Student: Which surface of the target does this minibinder cover? The target is a HAD superfamily hydrolase from Lactobacillaceae.

Target sequence: MISTGRPYTGIKSILTELGLQDQADQYAICFGGALVQTTDGRIINLRPLAYKSYLKLEAPTKMQQLHFQAVTRERIYTANRNISRYTVYESLITQQEIFYRTPSEMPKSSLIKAMIIDEESKINLLLGNWSAFAPLEKEINFCQSSPNYIEANALGVK

Starting binder: MSERDRLIEQLAELKRRALAGEDPEELAAELFAAVQSYWESMPEDETIVDLIQEVIRAARRRARQ

Structure prediction before any mutation:
């Protein structure tokens, strides 16, 4: 069993090297616990981010001109026409394709998390002026996973 | 040669390396470095964004095989 902060797509090659791929009785814990699946693709447990919660995040991130994205099992969705260089890096590391979508075009279910993903200086300013996001902490678990990432998950993911 | 032309050539090379099966972490590091100055000068260039996505799709296709 492998546990990772990455999506399954980002550990697939490691599982193949270990001979653990494509098995009904082998498990992977992905996205820091938000998804548990078998290596043959069956979802055991999922803690999705509600679409309503995504929308509540989208408005203040847009107002503050931050790069913002929604993440599903295999895809990264963003409305930012200029893709963040951090999103590009994340996409290649995790093997997730980037889809250019508006907030209304996002999947209404199966969102795993959202990410505010930007330059460290902009993330630091956001953290120093958190008032727009503080009320959302009652329904969203926020975690800074790097100087450039703030992750927003369903409650109980960590 | 312009900064844009240099970036286009670099993205074409990264796509070739992705199709050849190069390690996604090495591709990610080089792509990140290649686009750093781009964000400072050409942030909404749809052609460059499309080329970046071609590199990503090439790497993803190879990894799935």
């Amino acid at each position: 069993m492998i546990s990772t902060g990455r999506p399954y797509t980002g550990i697939k090659s490691i599982l193949t090297e270990l001979g653990l791929q494509d098995q009904a009785d082998q498990y992977a814990i992905c996205f820091g616990g938000a998804l548990v699946q078998t290596t043959d693709g069956r979802i055991i447990n999922l803690r999705p981010l509600a679409y309503k919660s995504y929308l509540k995040l989208e408005a203040p991130t847009k107002m503050q001109q931050l790069h913002f994205q929604a993440v599903t099992r295999e895809r990264i969705y963003t409305a930012n026409r200029n893709i963040s260089r951090y999103t590009v890096y994340e996409s290649l590391i995790t093997q997730q394709e980037i889809f250019y979508r508006t907030p209304s075009e996002m999947p209404k279910s199966s969102l795993i998390k959202a990410m505010i993903i930007d330059e460290e200086s902009k993330i630091n300013l956001l953290l120093g002026n958190w008032s727009a996001f503080a009320p959302l902490e009652k329904e969203i678990n926020f975690c800074q996973s790097s100087p450039n990432y703030i992750e927003a998950n369903a409650l109980g993911v960590k | 040669m312009s900064e844009r032309d240099r970036l286009i050539e670099q993205l074409a090379e990264l796509k070739r390396r992705a199709l050849a099966g190069e390690d996604p972490e090495e591709l990610a590091a080089e792509l990140f470095a290649a686009v750093q100055s781009y964000w400072e000068s050409m942030p909404e260039d749809e052609t460059i964004v499309d080329l970046i996505q071609e590199v990503i799709r090439a790497a993803r296709r190879r990894a799935r095989q």

Tutor: Mainly a target helix carrying R85, Y86, V88, Y89, S91, L92 and I93, with the loops beside it and a strand at E97 and I98. The binder's second and third helices lie across this patch. Every structure and binding change here is computed, not measured. Each candidate is compared with the incumbent, the best design so far.

Student: Take W39Y in the binder. W39 rests against target I83 and R85 and hydrogen-bonds to the I83 backbone.

Tutor: Computed binding is essentially unchanged, so the incumbent stays. Y39 lies against N82 and I83 without that hydrogen bond, which suggests another aromatic ring can do the job.

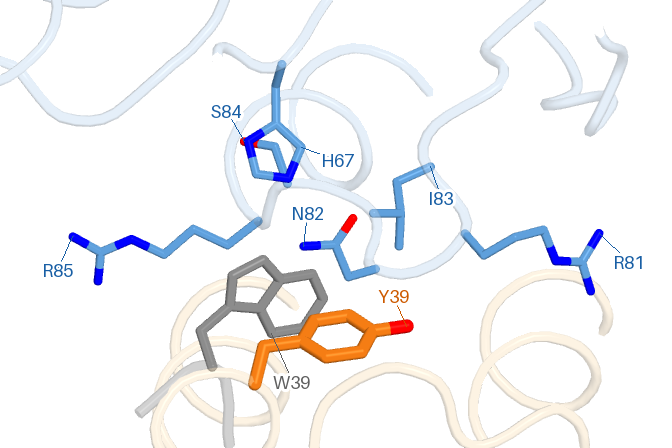
W39Y near target N82, I83 and R85, with the old side chain gray, the new one orange and target residues blue. Each close-up shows one of several predicted models, with close polar atoms joined by dashes; the text follows the consensus of the predictions, so the two can differ.

Student: What about W39E with V49D? Both original residues touch target I83.

Tutor: The calculation strongly disfavors them and finds no reliable pose. Putting carboxylates around a nonpolar isoleucine is probably costly, though either substitution could be responsible.

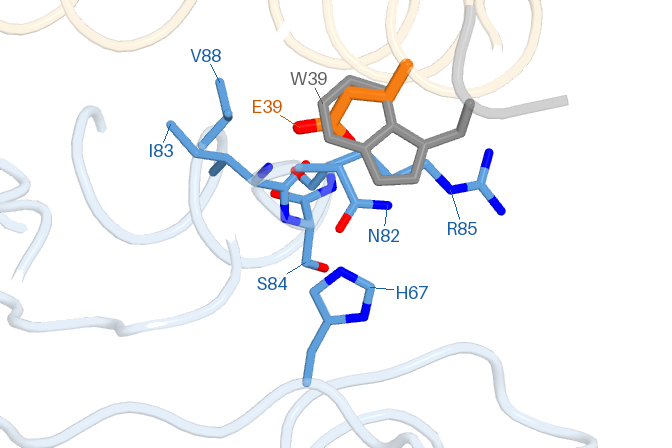
W39E overlaid on the incumbent's pose, near target I83 and R85.

Student: And E25L with Q53V? Binder E25 forms a salt bridge with target R6 and touches I93, while Q53 meets I98.

Tutor: Computed binding goes down sharply, and the binder's placement becomes uncertain. Both side chains lose their polar groups, but no contacts are available to show which loss matters.

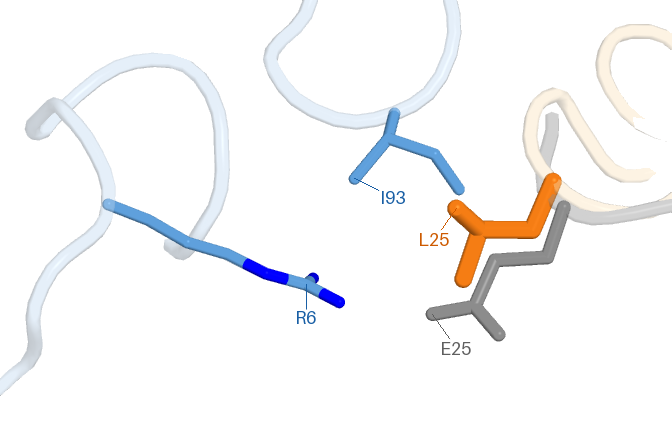
E25L overlaid on the incumbent's pose, beside target R6 and I93.

Student: E44D shortens a binder loop residue that leans on target N82.

Tutor: It is expected to leave affinity about the same. D44 only grazes N82, so that contact seems to contribute little.

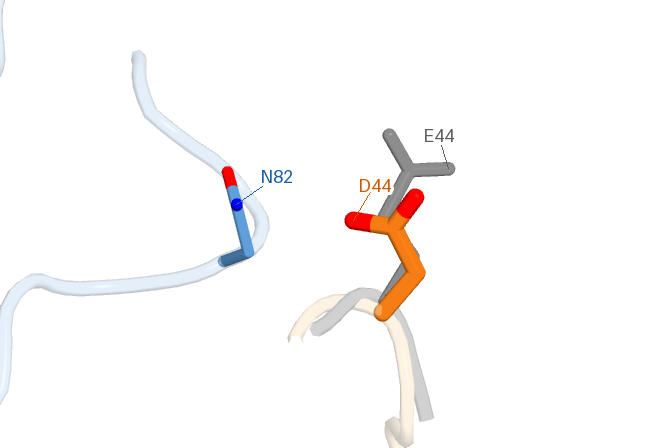
E44D beside target N82.

Student: How about A59I with R60I, in the third helix? A59 brushes target L92 and Q95. R60 pairs with E74, lies against Q95 and hydrogen-bonds to its backbone.

Tutor: The calculation has no real preference. I59 reaches L92, I60 lies along Q95, Q96 and E97, and binder R64 takes up a hydrogen bond to the Q95 backbone. These gains may offset the loss of R60's polar bonds and of E25's contacts.

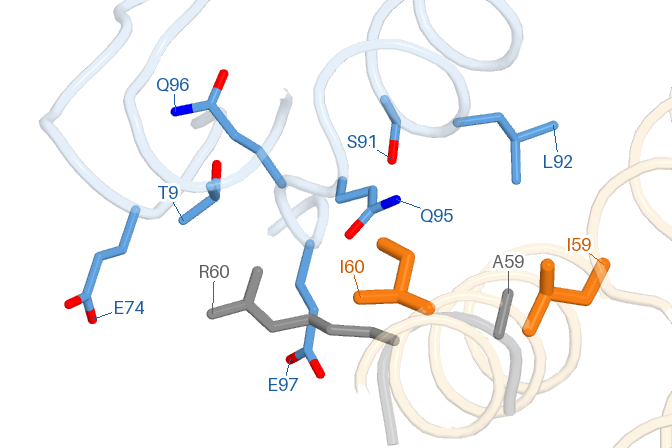
R60I and A59I near target E74, L92, Q95, Q96 and E97.

Student: Consider E25M with L31F. E25 has its R6 and I93 contacts, and binder L31 sits on target V88 and L92.

Tutor: This pair is expected to reduce affinity, and no trustworthy pose emerges. Phenylalanine may be too bulky where leucine fits, but the methionine could also be at fault.

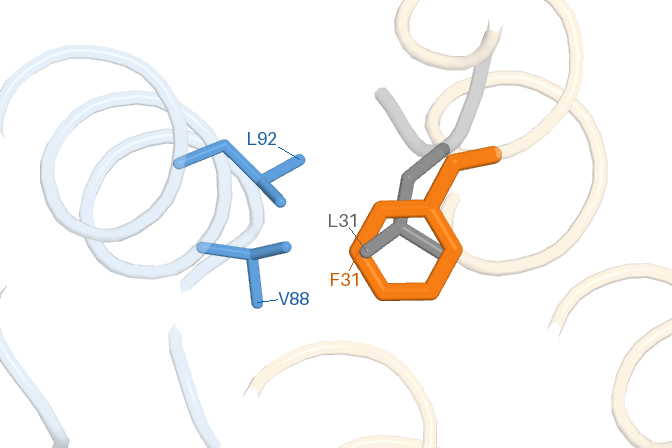
L31F beside target V88 and L92.

Student: What if E44D comes with E46Q? E44 touches target N82, and E46 makes a salt bridge with R81.

Tutor: Computed binding holds roughly level. D44 and Q46 keep only faint contact with those partners. The salt bridge looks dispensable, perhaps because water competes well for charges at an interface's edge.

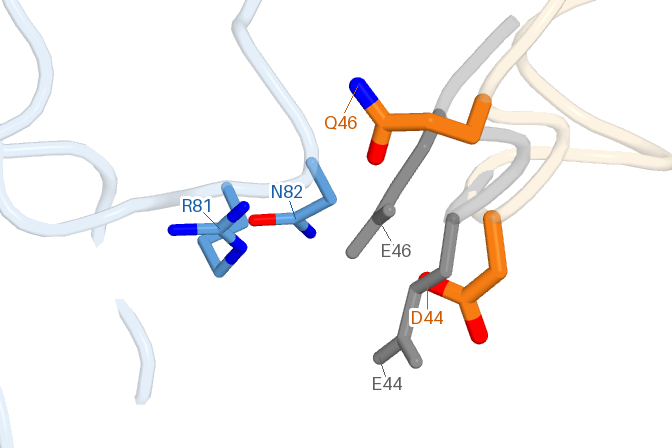
E44D and E46Q beside target R81 and N82.

Student: And A28L with V49R? Binder A28 nestles among target Y89, L92 and I93, and V49 touches I83.

Tutor: They are heavily disfavored by the calculation, which cannot place the binder with confidence. Leucine may crowd the alanine's niche, and arginine brings charge to a nonpolar contact. Both candidates with a charged residue at 49 fare badly, though each has a second substitution.

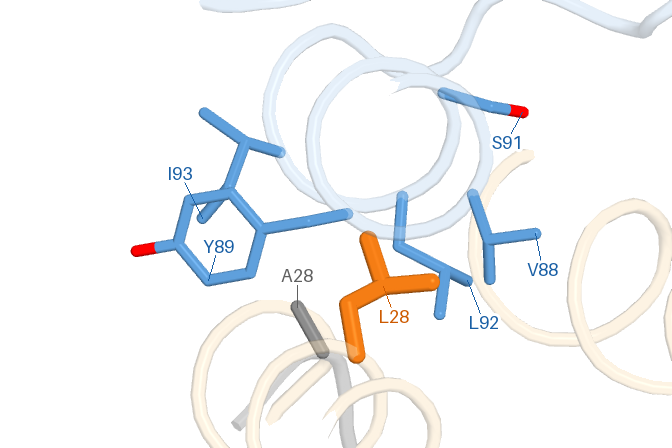
A28L overlaid on the incumbent's pose, among target Y89, L92 and I93.

Student: Then E25K with I56A. E25 pairs with target R6 and touches I93, while I56 covers S91 and L92.

Tutor: A large drop in affinity is expected, again without a dependable pose. Alanine might leave a gap over the target helix, but its effect cannot be separated from the lysine's.

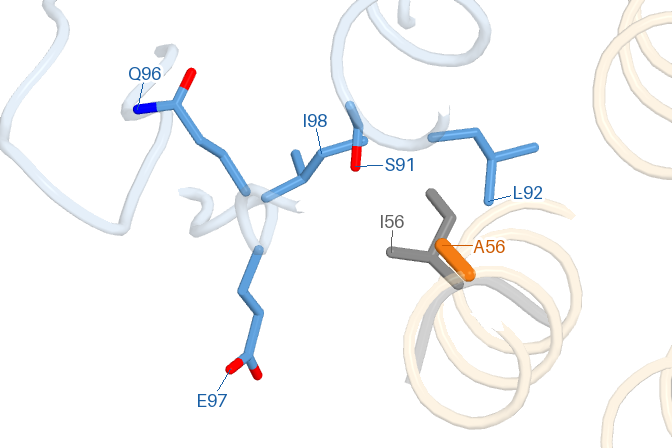
I56A near target S91, L92 and E97.

Student: Q36D puts an acid where the binder's glutamine lies against target R85.

Tutor: Computed binding hardly moves, and the starting design remains the incumbent. D36 does form a salt bridge with R85, but binder W39 loses contact with that arginine and P24 with Q95. A new charge pair need not bring a net gain.

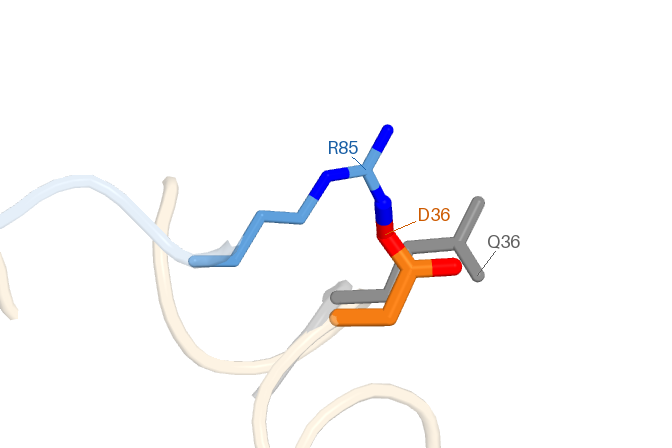
Q36D beside target R85.

Student: What about E25R with Q53N? The old contacts are target R6 and I93 for E25, and I98 for Q53.

Tutor: Computed binding goes up substantially, and this becomes the incumbent. R25 keeps I93 without the salt bridge. N53 lies against E97 and hydrogen-bonds to the backbone of I98, so its shorter amide plausibly suits that strand. Binder L27, V35 and E44 also gain contacts with L92, V88 and R81, respectively, while R60 lets go of E74.

Neither substitution can take sole credit. Still, losing the R6 salt bridge cannot by itself explain the earlier results at position 25, since it is lost here too.

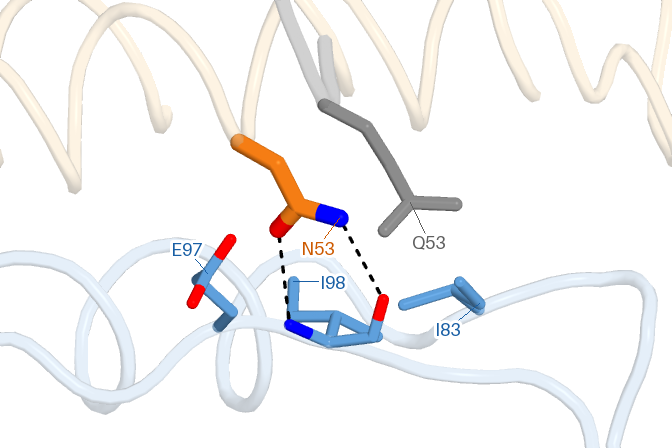
Q53N near target I83, E97 and I98.

Student: On that incumbent, take A28W with F32A. A28 sits among target Y89, L92 and I93, and F32 spans R85, Y86 and Y89.

Tutor: The calculation disfavors this by a wide margin. W28 touches L92, I93 and Q95 but not Y89, and A32 retains only Y89. Moving the ring one turn along the helix apparently fails to replace the phenylalanine's packing, and may overfill position 28.

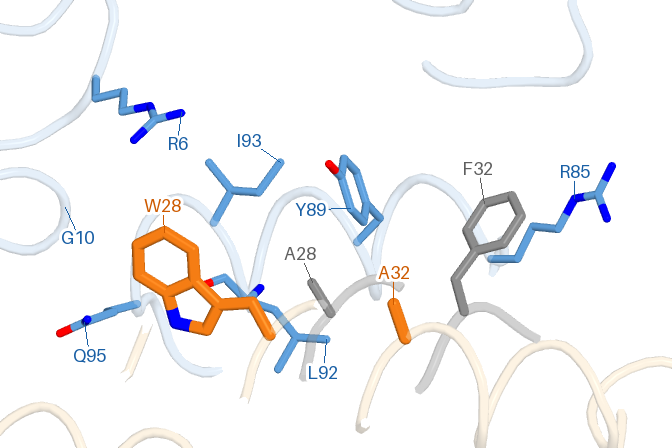
A28W and F32A near target R85, Y89, L92, I93 and Q95.

Student: D45P changes a binder loop residue with no lasting target contact.

Tutor: It is expected to reduce affinity. P45 just skims target R81 and Y100, while binder L27, A28 and V35 lose their respective contacts with L92, I93 and R85. Proline restricts the backbone, so it may shift how the helices sit.

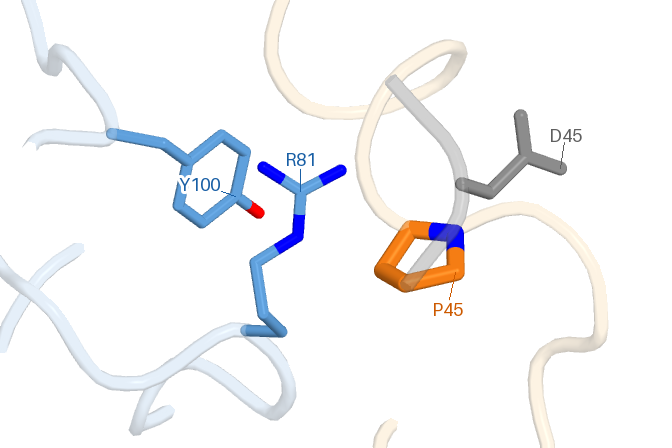
D45P near target R81 and Y100.

Student: And P24V with A29I? Binder P24 is only just in reach of target L92 and I93, as A29 is of Y89.

Tutor: Computed binding goes down. V24 makes no stable contact. I29 settles on Y89 and I93, but A28 loses both, and L27 leaves L92. Despite gains at R25 and W39, the added bulk may displace better packing, or the helix may miss its proline.

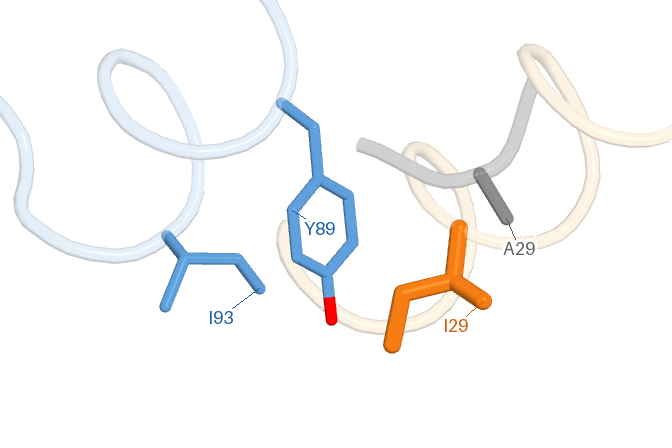
A29I beside target Y89 and I93.

Student: What about I56T? In the incumbent, I56 touches target S91, L92, Q95, Q96 and E97.

Tutor: The calculation favors it, making it the new incumbent. T56 hydrogen-bonds to S91 and stays against Q95 and Q96, while binder V55 now meets L92. Threonine keeps a branched shape, unlike alanine, and its hydroxyl probably suits these largely polar neighbors.

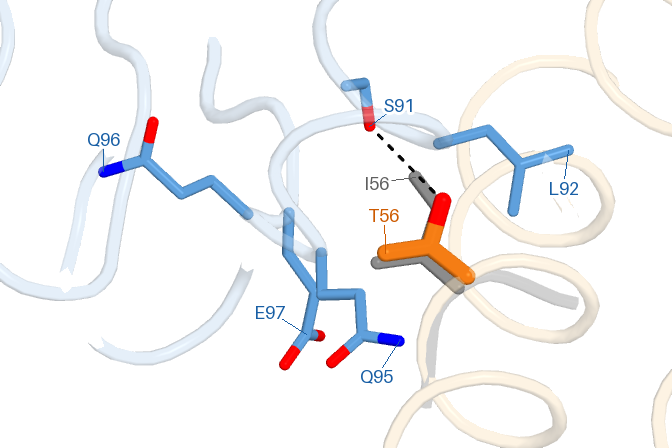
I56T among target S91, L92, Q95, Q96 and E97.

Student: And Q36S with V55I? Binder Q36 now hydrogen-bonds to target R85 and lies against it, and V55 touches L92.

Tutor: Together they are expected to enhance affinity, so both are kept. S36 preserves the R85 interactions, I55 stays on L92, and binder L31 gains contact with L92. The larger isoleucine may tighten that nonpolar cluster, though the serine could also contribute.

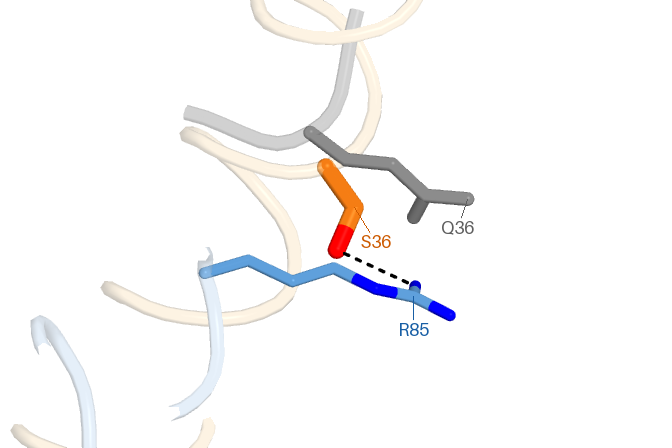
Q36S beside target R85.

Student: Which design is best overall?

Tutor: That one, which carries E25R, Q36S, Q53N, V55I and I56T. Its computed binding is far above the starting design's, and its interface is predicted with confidence.

Final binder: MSERDRLIEQLAELKRRALAGEDPRELAAELFAAVSSYWESMPEDETIVDLINEITRAARRRARQ

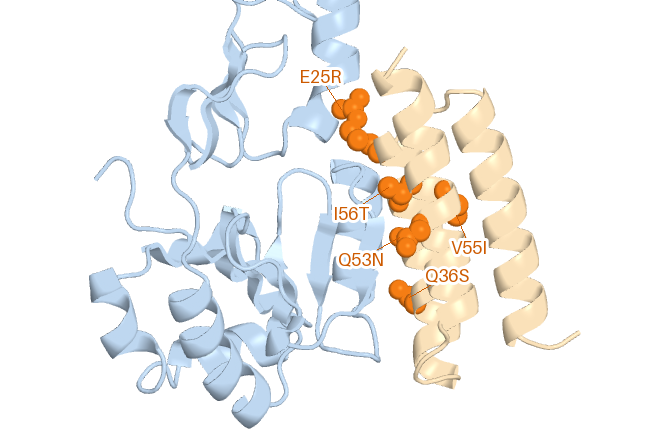
The final complex, with the target pale blue, the binder pale orange and side chains that differ from the start as orange spheres.

Student: So what does this target want from a binder?

Tutor: The predictions favor close nonpolar packing on its helix. Binder L27, L31 and I55 gather around target L92, and L31 and I52 cover V88. A small A28 fits among Y89, L92 and I93, with R25 also on I93, and aromatic F32 spans R85, Y86 and Y89.

Around that center they favor short polar side chains that can hydrogen-bond: T56 to target S91, N53 to the I98 backbone and S36 to R85. Binder R57 and R60 supply positive charge for E97. Of the substitutions kept, only I56T shows its benefit alone.

Salt bridges to target R6, E74 and R81 appear optional, and adding one to R85 brings no computed gain. The predictions argue against proline at binder position 45. More tentatively, since these changes come in pairs, they argue against extra bulk at 28, 29 or 31, alanine at 32 or 56, and charges at 39 or 49 beside target I83.